# Editing an antibody against ribosomal protein YlxQ

The target is ribosomal protein YlxQ from an unclassified member of Candidatus Cloacimonadota. The site is a mostly helical surface that mixes hydrophobic, polar and positively charged side chains.

Target sequence: MGSEEKYSHIINLMQFARKAGKMVSGTDACLRDLRNNNLKLIIIAEDTSLKTVKRITDARNILESAVPIIRWGTQKELSSALGLPISGIFGIKDGQFAAKVLEYYSN

Starting antibody Fv: VH: EVQLVESGGGLVQPGGSLRLSCAASGFTLKDAIIHWVRQAPGKGLEWVASIIPLVGVTYYADSVKGRFTISADTSKNTAYLQMNSLRAEDTAVYYCARDQPRIVDGNYLAYWGQGTLVTVSS VL: DIQMTQSPSSLSASVGDRVTITCRASQSIDIYLAWYQQKPGKAPKLLIYSASKLQSGVPSRFSGSRSGTDFTLTISSLQPEDFATYYCQQSVIKEPIHITFGQGTKVEIK

In silico complex, binder last:
């Protein structure tokens, strides 16, 4: 599987998750859903500031959450693909979508 | 060219079953969201069901939940609607439609088949 | 559930007329609204998405607008091929997916 095909599949999955109401974006929204045990995957854009990344990782550590975090894409790419304001943090609220993203991410 | 072709409609008695097919061409079904929409004679449009084949998640209108099953066979590039426990009010033309692939802020039905008629009558 | 109420249910117009159809949502749906055209014996055709954006291949005489929960489809100068039934559809992104159409507006030749 080429890197362009892998990229296209992860983007499609995120877009489908948004259209199905299974996507949240933004640091505050992701922190809220993390605290409420509503997240199955957190995607942090690779160009997201260390300060913002730390807010998410600190919260996960304090909550002792097992929610996986991946570093993938850029803020502009992901936000544009989802039709959303610029953000560096995205959450997936559904296990089936999350598992598929992780499957393509690892391969 | 994107095409969707419905088949499998016909006359059936109340309580009977039918399976509708939606054969897709010009795009890969696995990369789409597929909807079924019906229209009773002389009436408006009613959404029935949706599937996201890449993940396998499905959604149903309350009026058909428990009786209808949407599915997809990506190897045949075909979606299906299995209709059980049919009632007279299920009489309609059934369309399959593809969601708009390039617009992510909403579910918009960009491509439609020509429909297949299901008549549920004693 | 979100209800979509169209008005009028039917109208008569002449070629060249400006035609306006409205659709009211029972609660806020932001810009998540589509308009469809359906001719007798044919499948619906997507005209407008995101309240005001033209689908590819749709003539520029069609336009959509929003004021709160009221949405308007306008045909600036009615053509013979525009005599059809028009439906609005709410497209709110939520879980689970739930799609609702308005009851339709029939545009007839005067």
């Amino acid at each position: 599987m080429g890197s362009e095909e892998k990229y296209s599949h992860i983007i499609n999955l995120m877009q489908f998750a948004r259209k199905a109401g299974k996507m949240v974006s933004g640091t505050d929204a992701c922190l809220r859903d993390l605290r409420n045990n509503n997240l199955k995957l957190i995607i942090i854009a690779e160009d997201t500031s260390l300060k913002t990344v730390k807010r998410i990782t600190d919260a996960r550590n304090i909550l002792e959450s097992a929610v996986p975090i991946i570093r993938w894409g850029t803020q502009k790419e992901l936000s544009s693909a989802l039709g959303l304001p610029i953000s560096g943090i995205f959450g997936i609220k559904d296990g089936q979508f999350a598992a598929k993203v992780l499957e393509y991410y690892s391969n | 060219e994107v095409q969707l072709v419905e088949s499998g409609g016909g006359l059936v008695q109340p309580g009977g079953s039918l399976r509708l097919s939606c054969a897709a061409s010009g795009f890969t079904l696995k990369d789409a969201i597929i909807h079924w929409v019906r229209q009773a004679p002389g009436k408006g449009l009613e959404w029935v069901a949706s599937i996201i084949p890449l993940v396998g998640v499905t959604y149903y209108a309350d009026s058909v939940k428990g009786r209808f099953t949407i599915s997809a066979d990506t190897s045949k590039n075909t979606a299906y609607l299995q209709m059980n426990s049919l009632r007279a009010e299920d009489t309609a033309v059934y369309y399959c439609a593809r969601d708009q692939p390039r617009i992510v802020d909403g579910n918009y039905l960009a491509y439609w088949g020509q429909g297949t008629l299901v008549t549920v009558s004693s | 559930d979100i209800q979509m109420t169209q008005s009028p249910s039917s109208l008569s117009a002449s070629v060249g007329d400006r035609v306006t159809i409205t659709c009211r949502a029972s609660q806020s749906i932001d810009i998540y609204l589509a308009w469809y055209q359906q001719k007798p014996g044919k499948a619906p055709k997507l005209l407008i998405y995101s309240a005001s954006k033209l689908q590819s291949g749709v003539p520029s005489r069609f336009s959509g607008s929003r004021s709160g929960t009221d949405f308007t489809l306008t045909i600036s100068s009615l053509q013979p091929e525009d005599f059809a039934t028009y439906y609005c559809q709410q497209s709110v992104i939520k879980e689970p997916i739930h799609i609702t159409f308005g009851q339709g507006t029939k545009v007839e030749i005067k």

All structures and binding changes here are computational predictions, not experimental observations. Antibody residues carry H: for the heavy chain or L: for the light chain, numbered sequentially along each, while target residues have no prefix. Each variant is made from the current lead, the best design so far, beginning with the starting Fv.

## 1. H:N107H and L:I93R

With H:N107H and L:I93R, predicted binding deteriorates sharply relative to the current lead. Beforehand, H:N107 in CDR-H3 hydrogen-bonds to the backbone of K19, and L:I93 in CDR-L3 rests against R18. The variant cannot be placed reliably on the target, so neither edit can be singled out. Both are dropped.

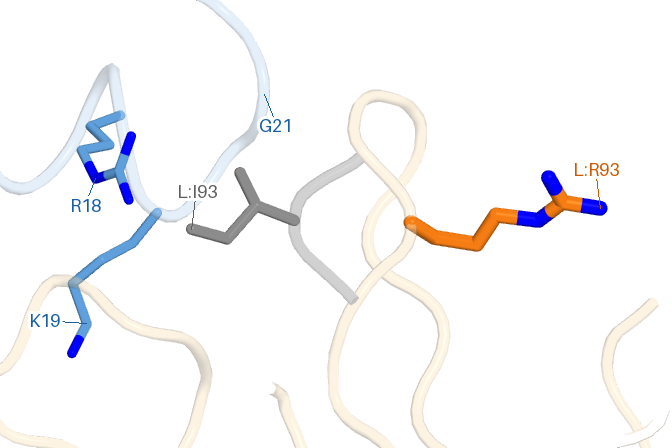
L:I93R is overlaid on the lead's pose near R18, K19 and G21, with the old side chain gray, the new one orange and target residues blue. Dashes in these pictures mark polar contacts in a single prediction; the text counts only contacts that most of the models share.

## 2. H:L109F and L:I93T

Should H:L109F and L:I93T be made, recognition is predicted to stay about the same. H:109 in CDR-H3 makes no lasting target contact either way. The smaller L:T93 gives up packing against R18 and only grazes R18, K19 and G21, suggesting that this packing is dispensable. The lead stays.

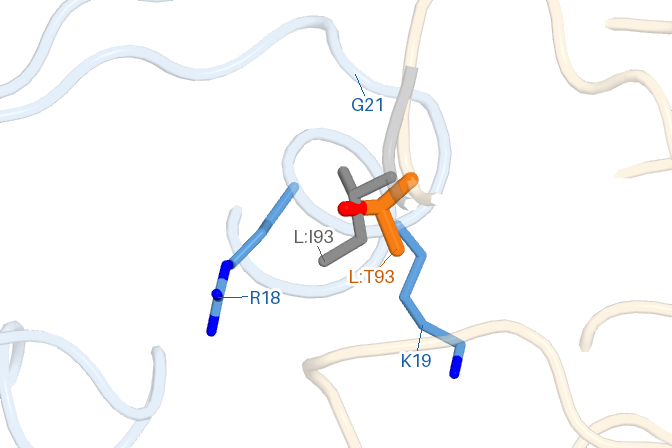
L:I93T is shown with R18, K19 and G21.

## 3. L:I97L

For L:I97L, the computed verdict is a roughly equivalent binder. This CDR-L3 isoleucine sits against A20, whereas leucine only brushes K19 and A20. H:V55 also loses its packing with Q96. These changes appear to cost little, but the edit is not kept.

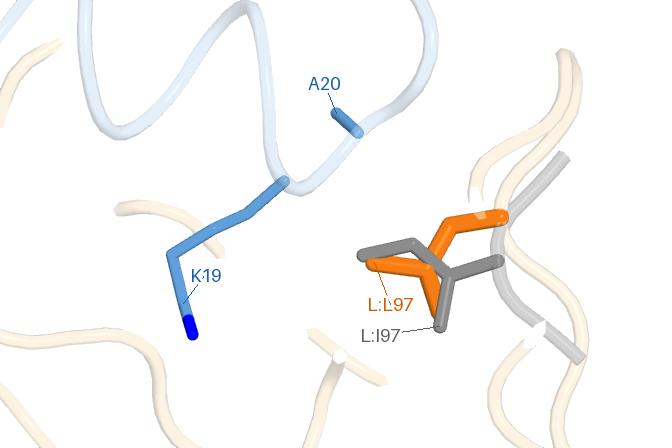
L:I97L is shown with K19 and A20.

## 4. H:I52G

With H:I52G, predicted binding falls far below that of the current lead. H:I52 in CDR-H2 lies against the aromatic rings of F16 and F97. Glycine has no side chain to cover them, which probably explains why the variant finds no dependable pose. Isoleucine stays.

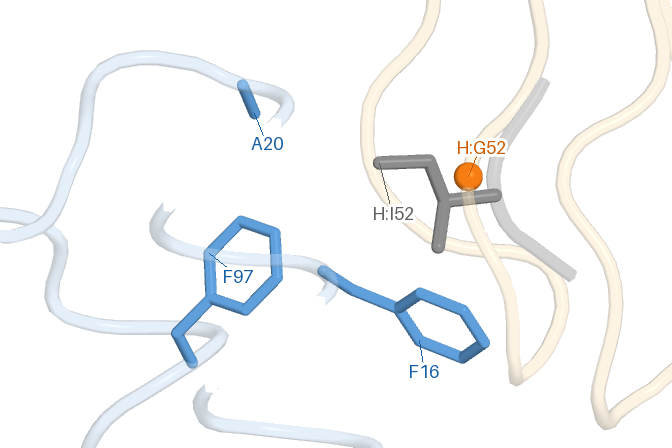
H:I52G is overlaid on the lead's pose beside F16, A20 and F97.

## 5. H:L54Q, H:I103Y, L:E95Q and L:I97E

Make H:L54Q, H:I103Y, L:E95Q and L:I97E together, and recognition is expected to deteriorate greatly. In the lead, H:L54 meets L13 and F16, the H:I103 backbone hydrogen-bonds to K19, L:E95 forms a salt bridge with K22, and L:I97 covers A20. Putting polar groups at hydrophobic contacts may be costly, but without a trustworthy pose the cause stays open. None is kept.

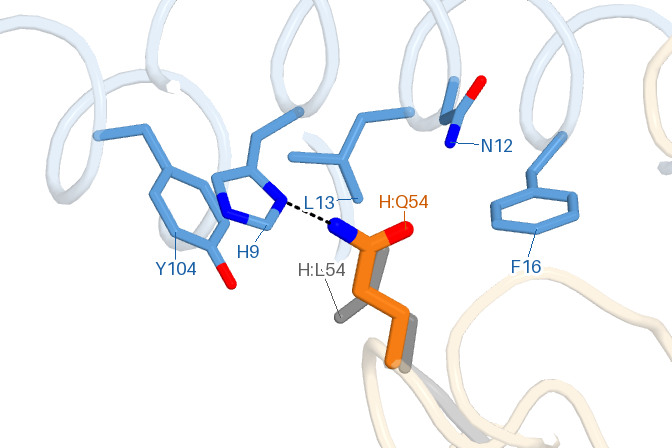
H:L54Q is shown with H9, N12, L13, F16 and Y104.

## 6. H:D31P and H:D105E

The H:D31P and H:D105E variant is modelled as an impaired binder. H:31 in CDR-H1 skims N12 and F16 before and after, while H:105 in CDR-H3 keeps a faint contact with R18 and adds another with G83. H:L54 gains Y104, but R18 loses its hydrogen bond from the H:V104 backbone and its packing with L:I93. Those losses may outweigh the gain, and both edits are dropped.

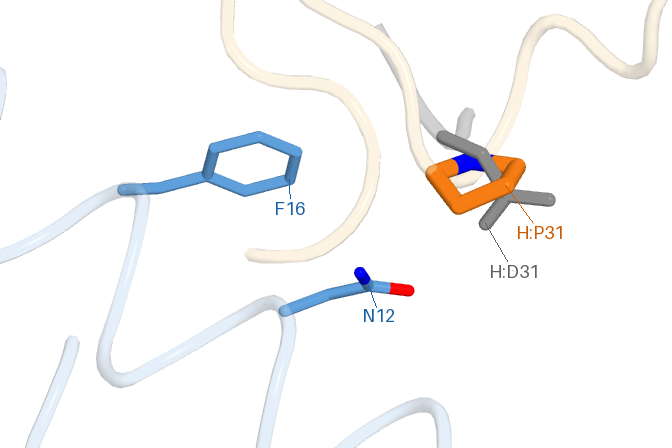
H:D31P is shown with N12 and F16.

## 7. H:V57R and L:K94R

With H:V57R and L:K94R, predicted binding drops steeply. In CDR-H2, valine's packing against Q96 and F97 gives way to an arginine salt bridge with D94 and a hydrogen bond to Q96. L:94 still only grazes A20 and G21, but neighbouring L:E95 loses its salt bridge with K22. The new polar contacts apparently cannot repay these losses, and the lead stands.

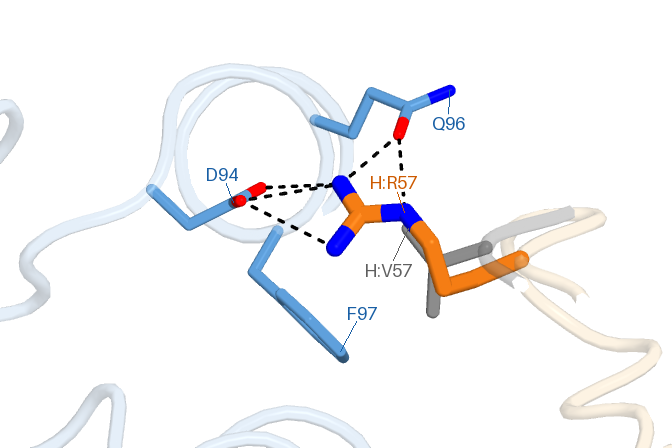
H:V57R is shown with D94, Q96 and F97.

## 8. H:I33Y and L:I93E

Should H:I33Y and L:I93E be made, modelled recognition weakens. The CDR-H1 tyrosine keeps isoleucine's contacts with F16 and K19, L:E93 replaces packing against R18 with a salt bridge, and H:Y59 reaches A20. However, the H:V104 backbone loses its hydrogen bond to R18, as in variant 6, hinting that this bond matters. Neither edit is retained.

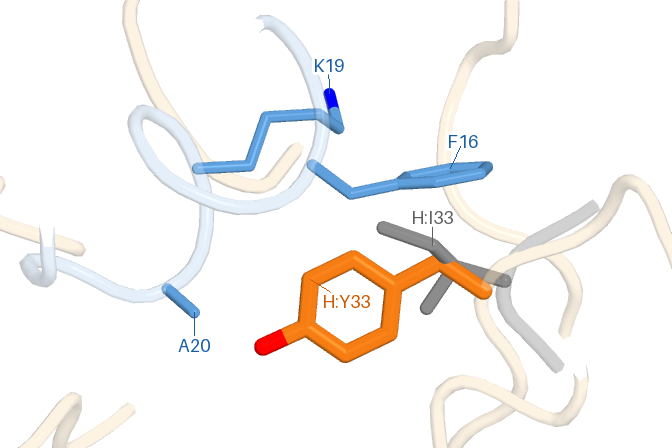
H:I33Y is shown with F16, K19 and A20.

## 9. H:D31Q

For H:D31Q, the computed verdict is an improved binder. Aspartate skims N12 and F16, and glutamine only skims F16, so the benefit seems indirect. H:L54 now reaches Y104, and H:P101 settles against N12 and Q15, although H:V57 loses its packing with F97. A neutral side chain here may let the surrounding loops sit closer. This variant becomes the current lead.

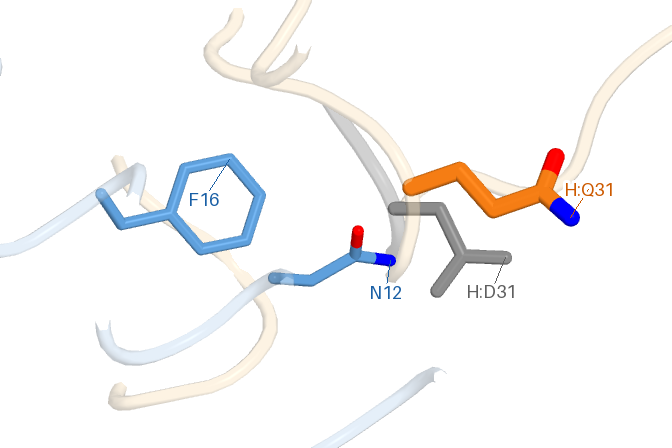
H:D31Q is shown with N12 and F16.

## 10. H:A32S, H:L54M, H:Q100D and L:Q55L

With H:A32S, H:L54M, H:Q100D and L:Q55L, predicted binding improves on the current lead. The longer, flexible methionine in CDR-H2 keeps leucine's contacts with L13, F16 and Y104 and adds H9 and N12. Like their predecessors, H:S32 brushes F16, H:D100 hydrogen-bonds to K19 through its backbone, and L:L55 has no persistent target contact.

Nearby, H:K30 gains a hydrogen bond to Y104, and H:Q31 bonds to S8 and leans on H9, while H:P101 loses its packing with N12. Fuller coverage by methionine is a plausible reason for the gain, but no edit is tested alone. All four enter the lead.

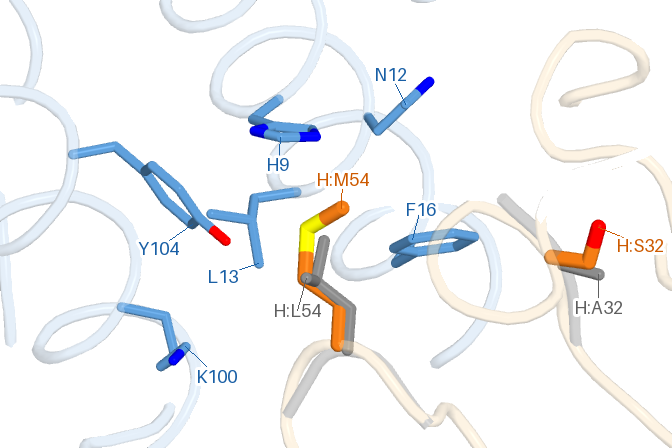
H:L54M and H:A32S are shown with H9, N12, L13, F16, K100 and Y104.

## 11. H:S32P and H:G106A

Make H:S32P and H:G106A, and recognition is expected to suffer badly. H:P32 still brushes F16, but H:K30 loses its bond to Y104, and H:Q31 its contacts with S8 and H9. In CDR-H3, H:A106 lacks glycine's backbone hydrogen bond to K19 and hardly meets that residue. Both edits restrict backbone freedom, so either could distort its loop. Both are dropped.

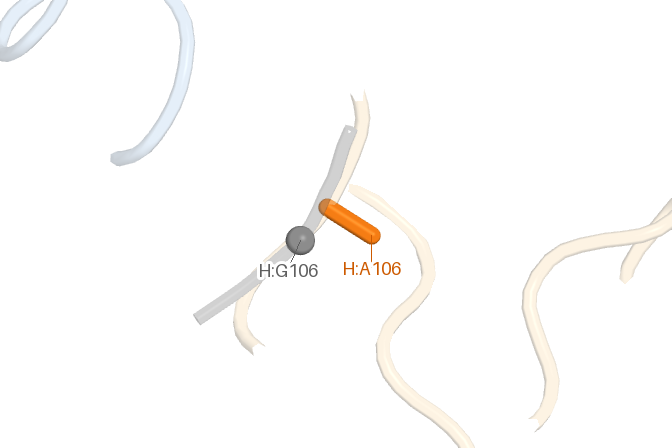
H:G106A is shown with no target residue near enough to draw.

## 12. L:K94G

The L:K94G variant is modelled as a weaker binder. The CDR-L3 lysine only grazes A20 and G21, and glycine still grazes G21, so the contacts do not explain the decline. Extra loop flexibility is one possibility. Lysine stays.

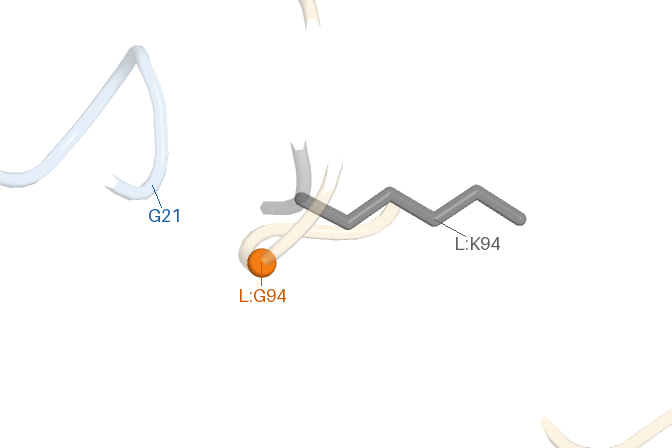
L:K94G is shown with G21.

## 13. H:I52L

With H:I52L, predicted binding deteriorates relative to the current lead. Leucine meets F16 and F97 just as isoleucine does, but it branches farther from the backbone. Together with variant 4, this suggests that the position depends on shape as well as hydrophobic bulk. The edit is not kept.

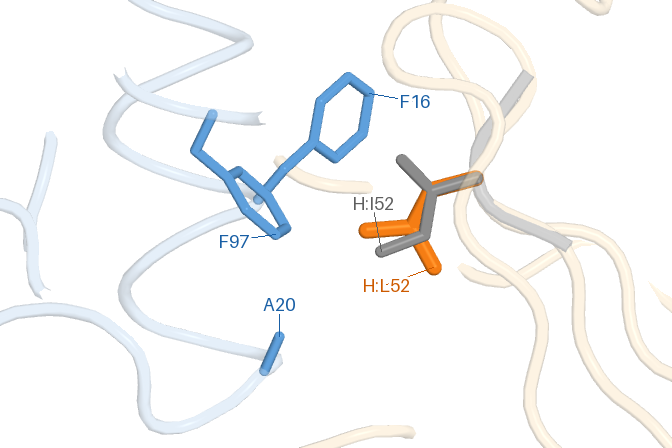
H:I52L is shown with F16, A20 and F97.

## 14. H:Q31V and H:G106E

Should H:Q31V and H:G106E be made, recognition is predicted to decline. Valine cannot reproduce glutamine's hydrogen bonds to S8 and N12, and only skims N12 and F16. H:E106 loses the backbone bond to K19 despite its complementary charge. H:I52 also parts from F97, and H:P101 from Q15 and F16. Either edit could be responsible, and neither is retained.

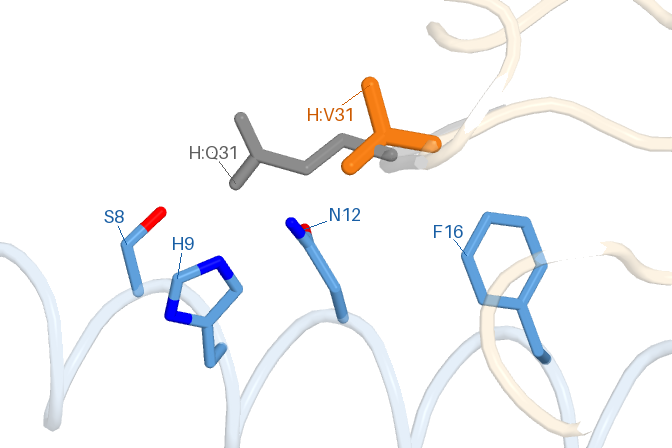
H:Q31V is shown with S8, H9, N12 and F16.

## 15. H:Q31Y, H:M54Y, H:P101G and L:I93P

For H:Q31Y, H:M54Y, H:P101G and L:I93P, the computed verdict is a severely impaired binder. In the lead, H:Q31 and H:M54 share the surface at H9 and N12, H:P101 lies against Q15 and F16, and L:I93 against R18 and K19. The tyrosines might crowd each other while glycine and proline reshape the loops, but no reliable pose is available to check. The lead is unchanged.

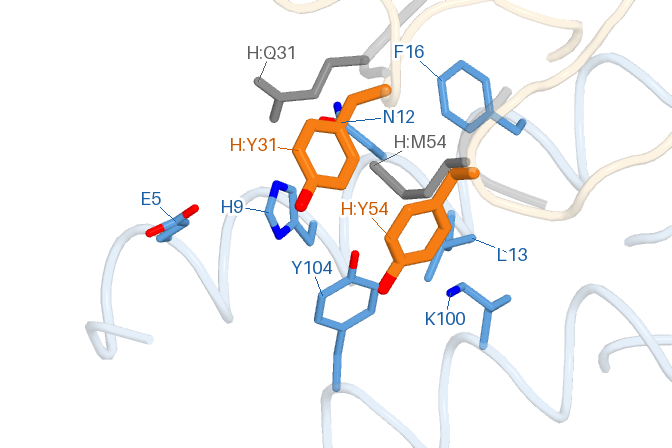
H:M54Y and H:Q31Y are overlaid on the lead's pose near H9, N12, L13, F16 and Y104.

## 16. H:V104E

With H:V104E, predicted binding is far weaker than the current lead's. The CDR-H3 valine nestles among Q15, R18 and L82. Glutamate keeps the backbone bond to R18 and lies against L82 and G83, but loses the packing with Q15 and R18. H:D100 also loses its backbone bond to K19. This spot seems to suit a compact nonpolar group despite the positive charges nearby, and valine stays.

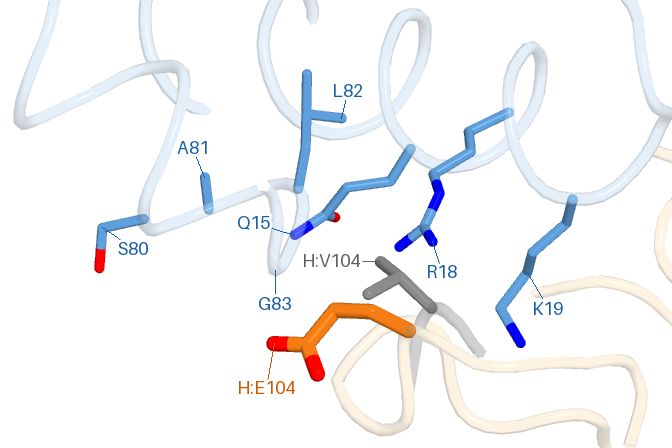
H:V104E is shown with Q15, R18, K19, L82 and G83.

## 17. H:K30L and L:V92Y

Make H:K30L and L:V92Y, and recognition is expected to improve. The CDR-H1 leucine gives up lysine's hydrogen bond to Y104 and only brushes H9 and F16. L:92 has no stable target contact before or after, yet L:I93 gains a backbone-to-backbone hydrogen bond with G21, while L:E95 loses its packing and salt bridge with K22. A resettled CDR-L3 may be the benefit, though the edits are not tested separately. Both join the lead.

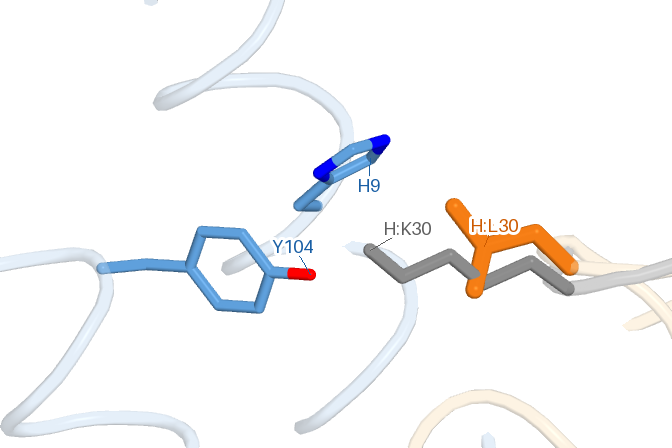
H:K30L is shown with H9 and Y104.

## 18. L:I93R

The L:I93R variant is modelled as a poorer binder. Arginine keeps the backbone bond with G21 and still lies against R18, but loses isoleucine's packing with K19. It also places its positive charge close to that of R18, so repulsion probably contributes, as it may have in variant 1. The edit is dropped.

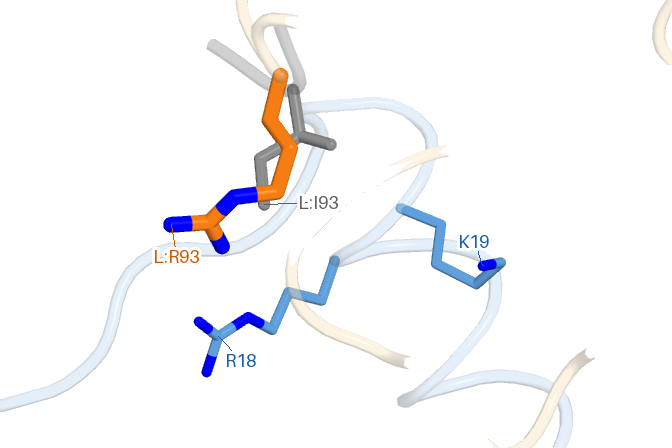
L:I93R is shown with R18 and K19.

## What YlxQ wants from a binder

The best design overall is variant 17, predicted to bind far better than the start, with a confidently modelled interface. It carries H:K30L, H:D31Q, H:A32S, H:L54M, H:Q100D, L:Q55L and L:V92Y.

Final sequence: VH: EVQLVESGGGLVQPGGSLRLSCAASGFTLLQSIIHWVRQAPGKGLEWVASIIPMVGVTYYADSVKGRFTISADTSKNTAYLQMNSLRAEDTAVYYCARDDPRIVDGNYLAYWGQGTLVTVSS VL: DIQMTQSPSSLSASVGDRVTITCRASQSIDIYLAWYQQKPGKAPKLLIYSASKLLSGVPSRFSGSRSGTDFTLTISSLQPEDFATYYCQQSYIKEPIHITFGQGTKVEIK

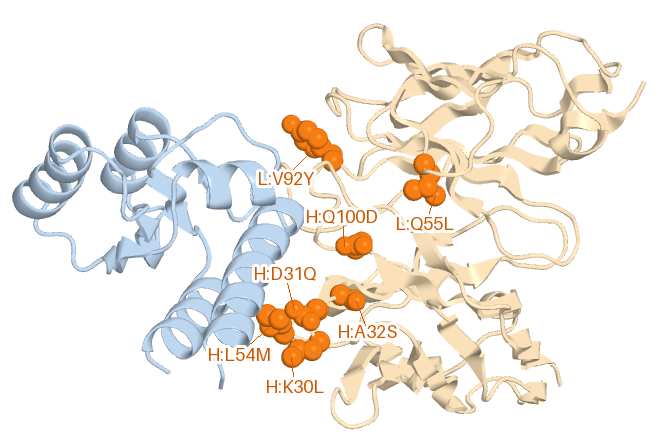
The final complex shows the target in pale blue and the antibody in pale orange, with side chains that differ from the start as orange spheres.

The predictions favor well-fitted hydrophobic cover around F16 and F97, supplied by H:I33, H:I52, H:M54, H:V55 and H:V57. At H:52, isoleucine is preferred even over leucine. At the edge of this patch, neutral H:Q31 fares better than aspartate and ends up hydrogen-bonded to S8 and N12.

Around R18 and K19, they favor a CDR-H3 that keeps its backbone hydrogen bonds, with compact, nonpolar valine at H:104 and probably glycine at H:106. H:N107 bonds to the K19 backbone, while H:D99 and H:D105 form salt bridges with K19 and R18, respectively. The light chain adds nonpolar contacts through L:I93 and L:I97, where modest uncharged substitutions appear tolerable.

Single edits argue against glycine at H:52 or L:94, glutamate at H:104, and arginine at L:93 beside R18. Combined edits suggest, less firmly, avoiding proline in CDR-H1 and new salt bridges that come at the expense of existing packing or backbone hydrogen bonds.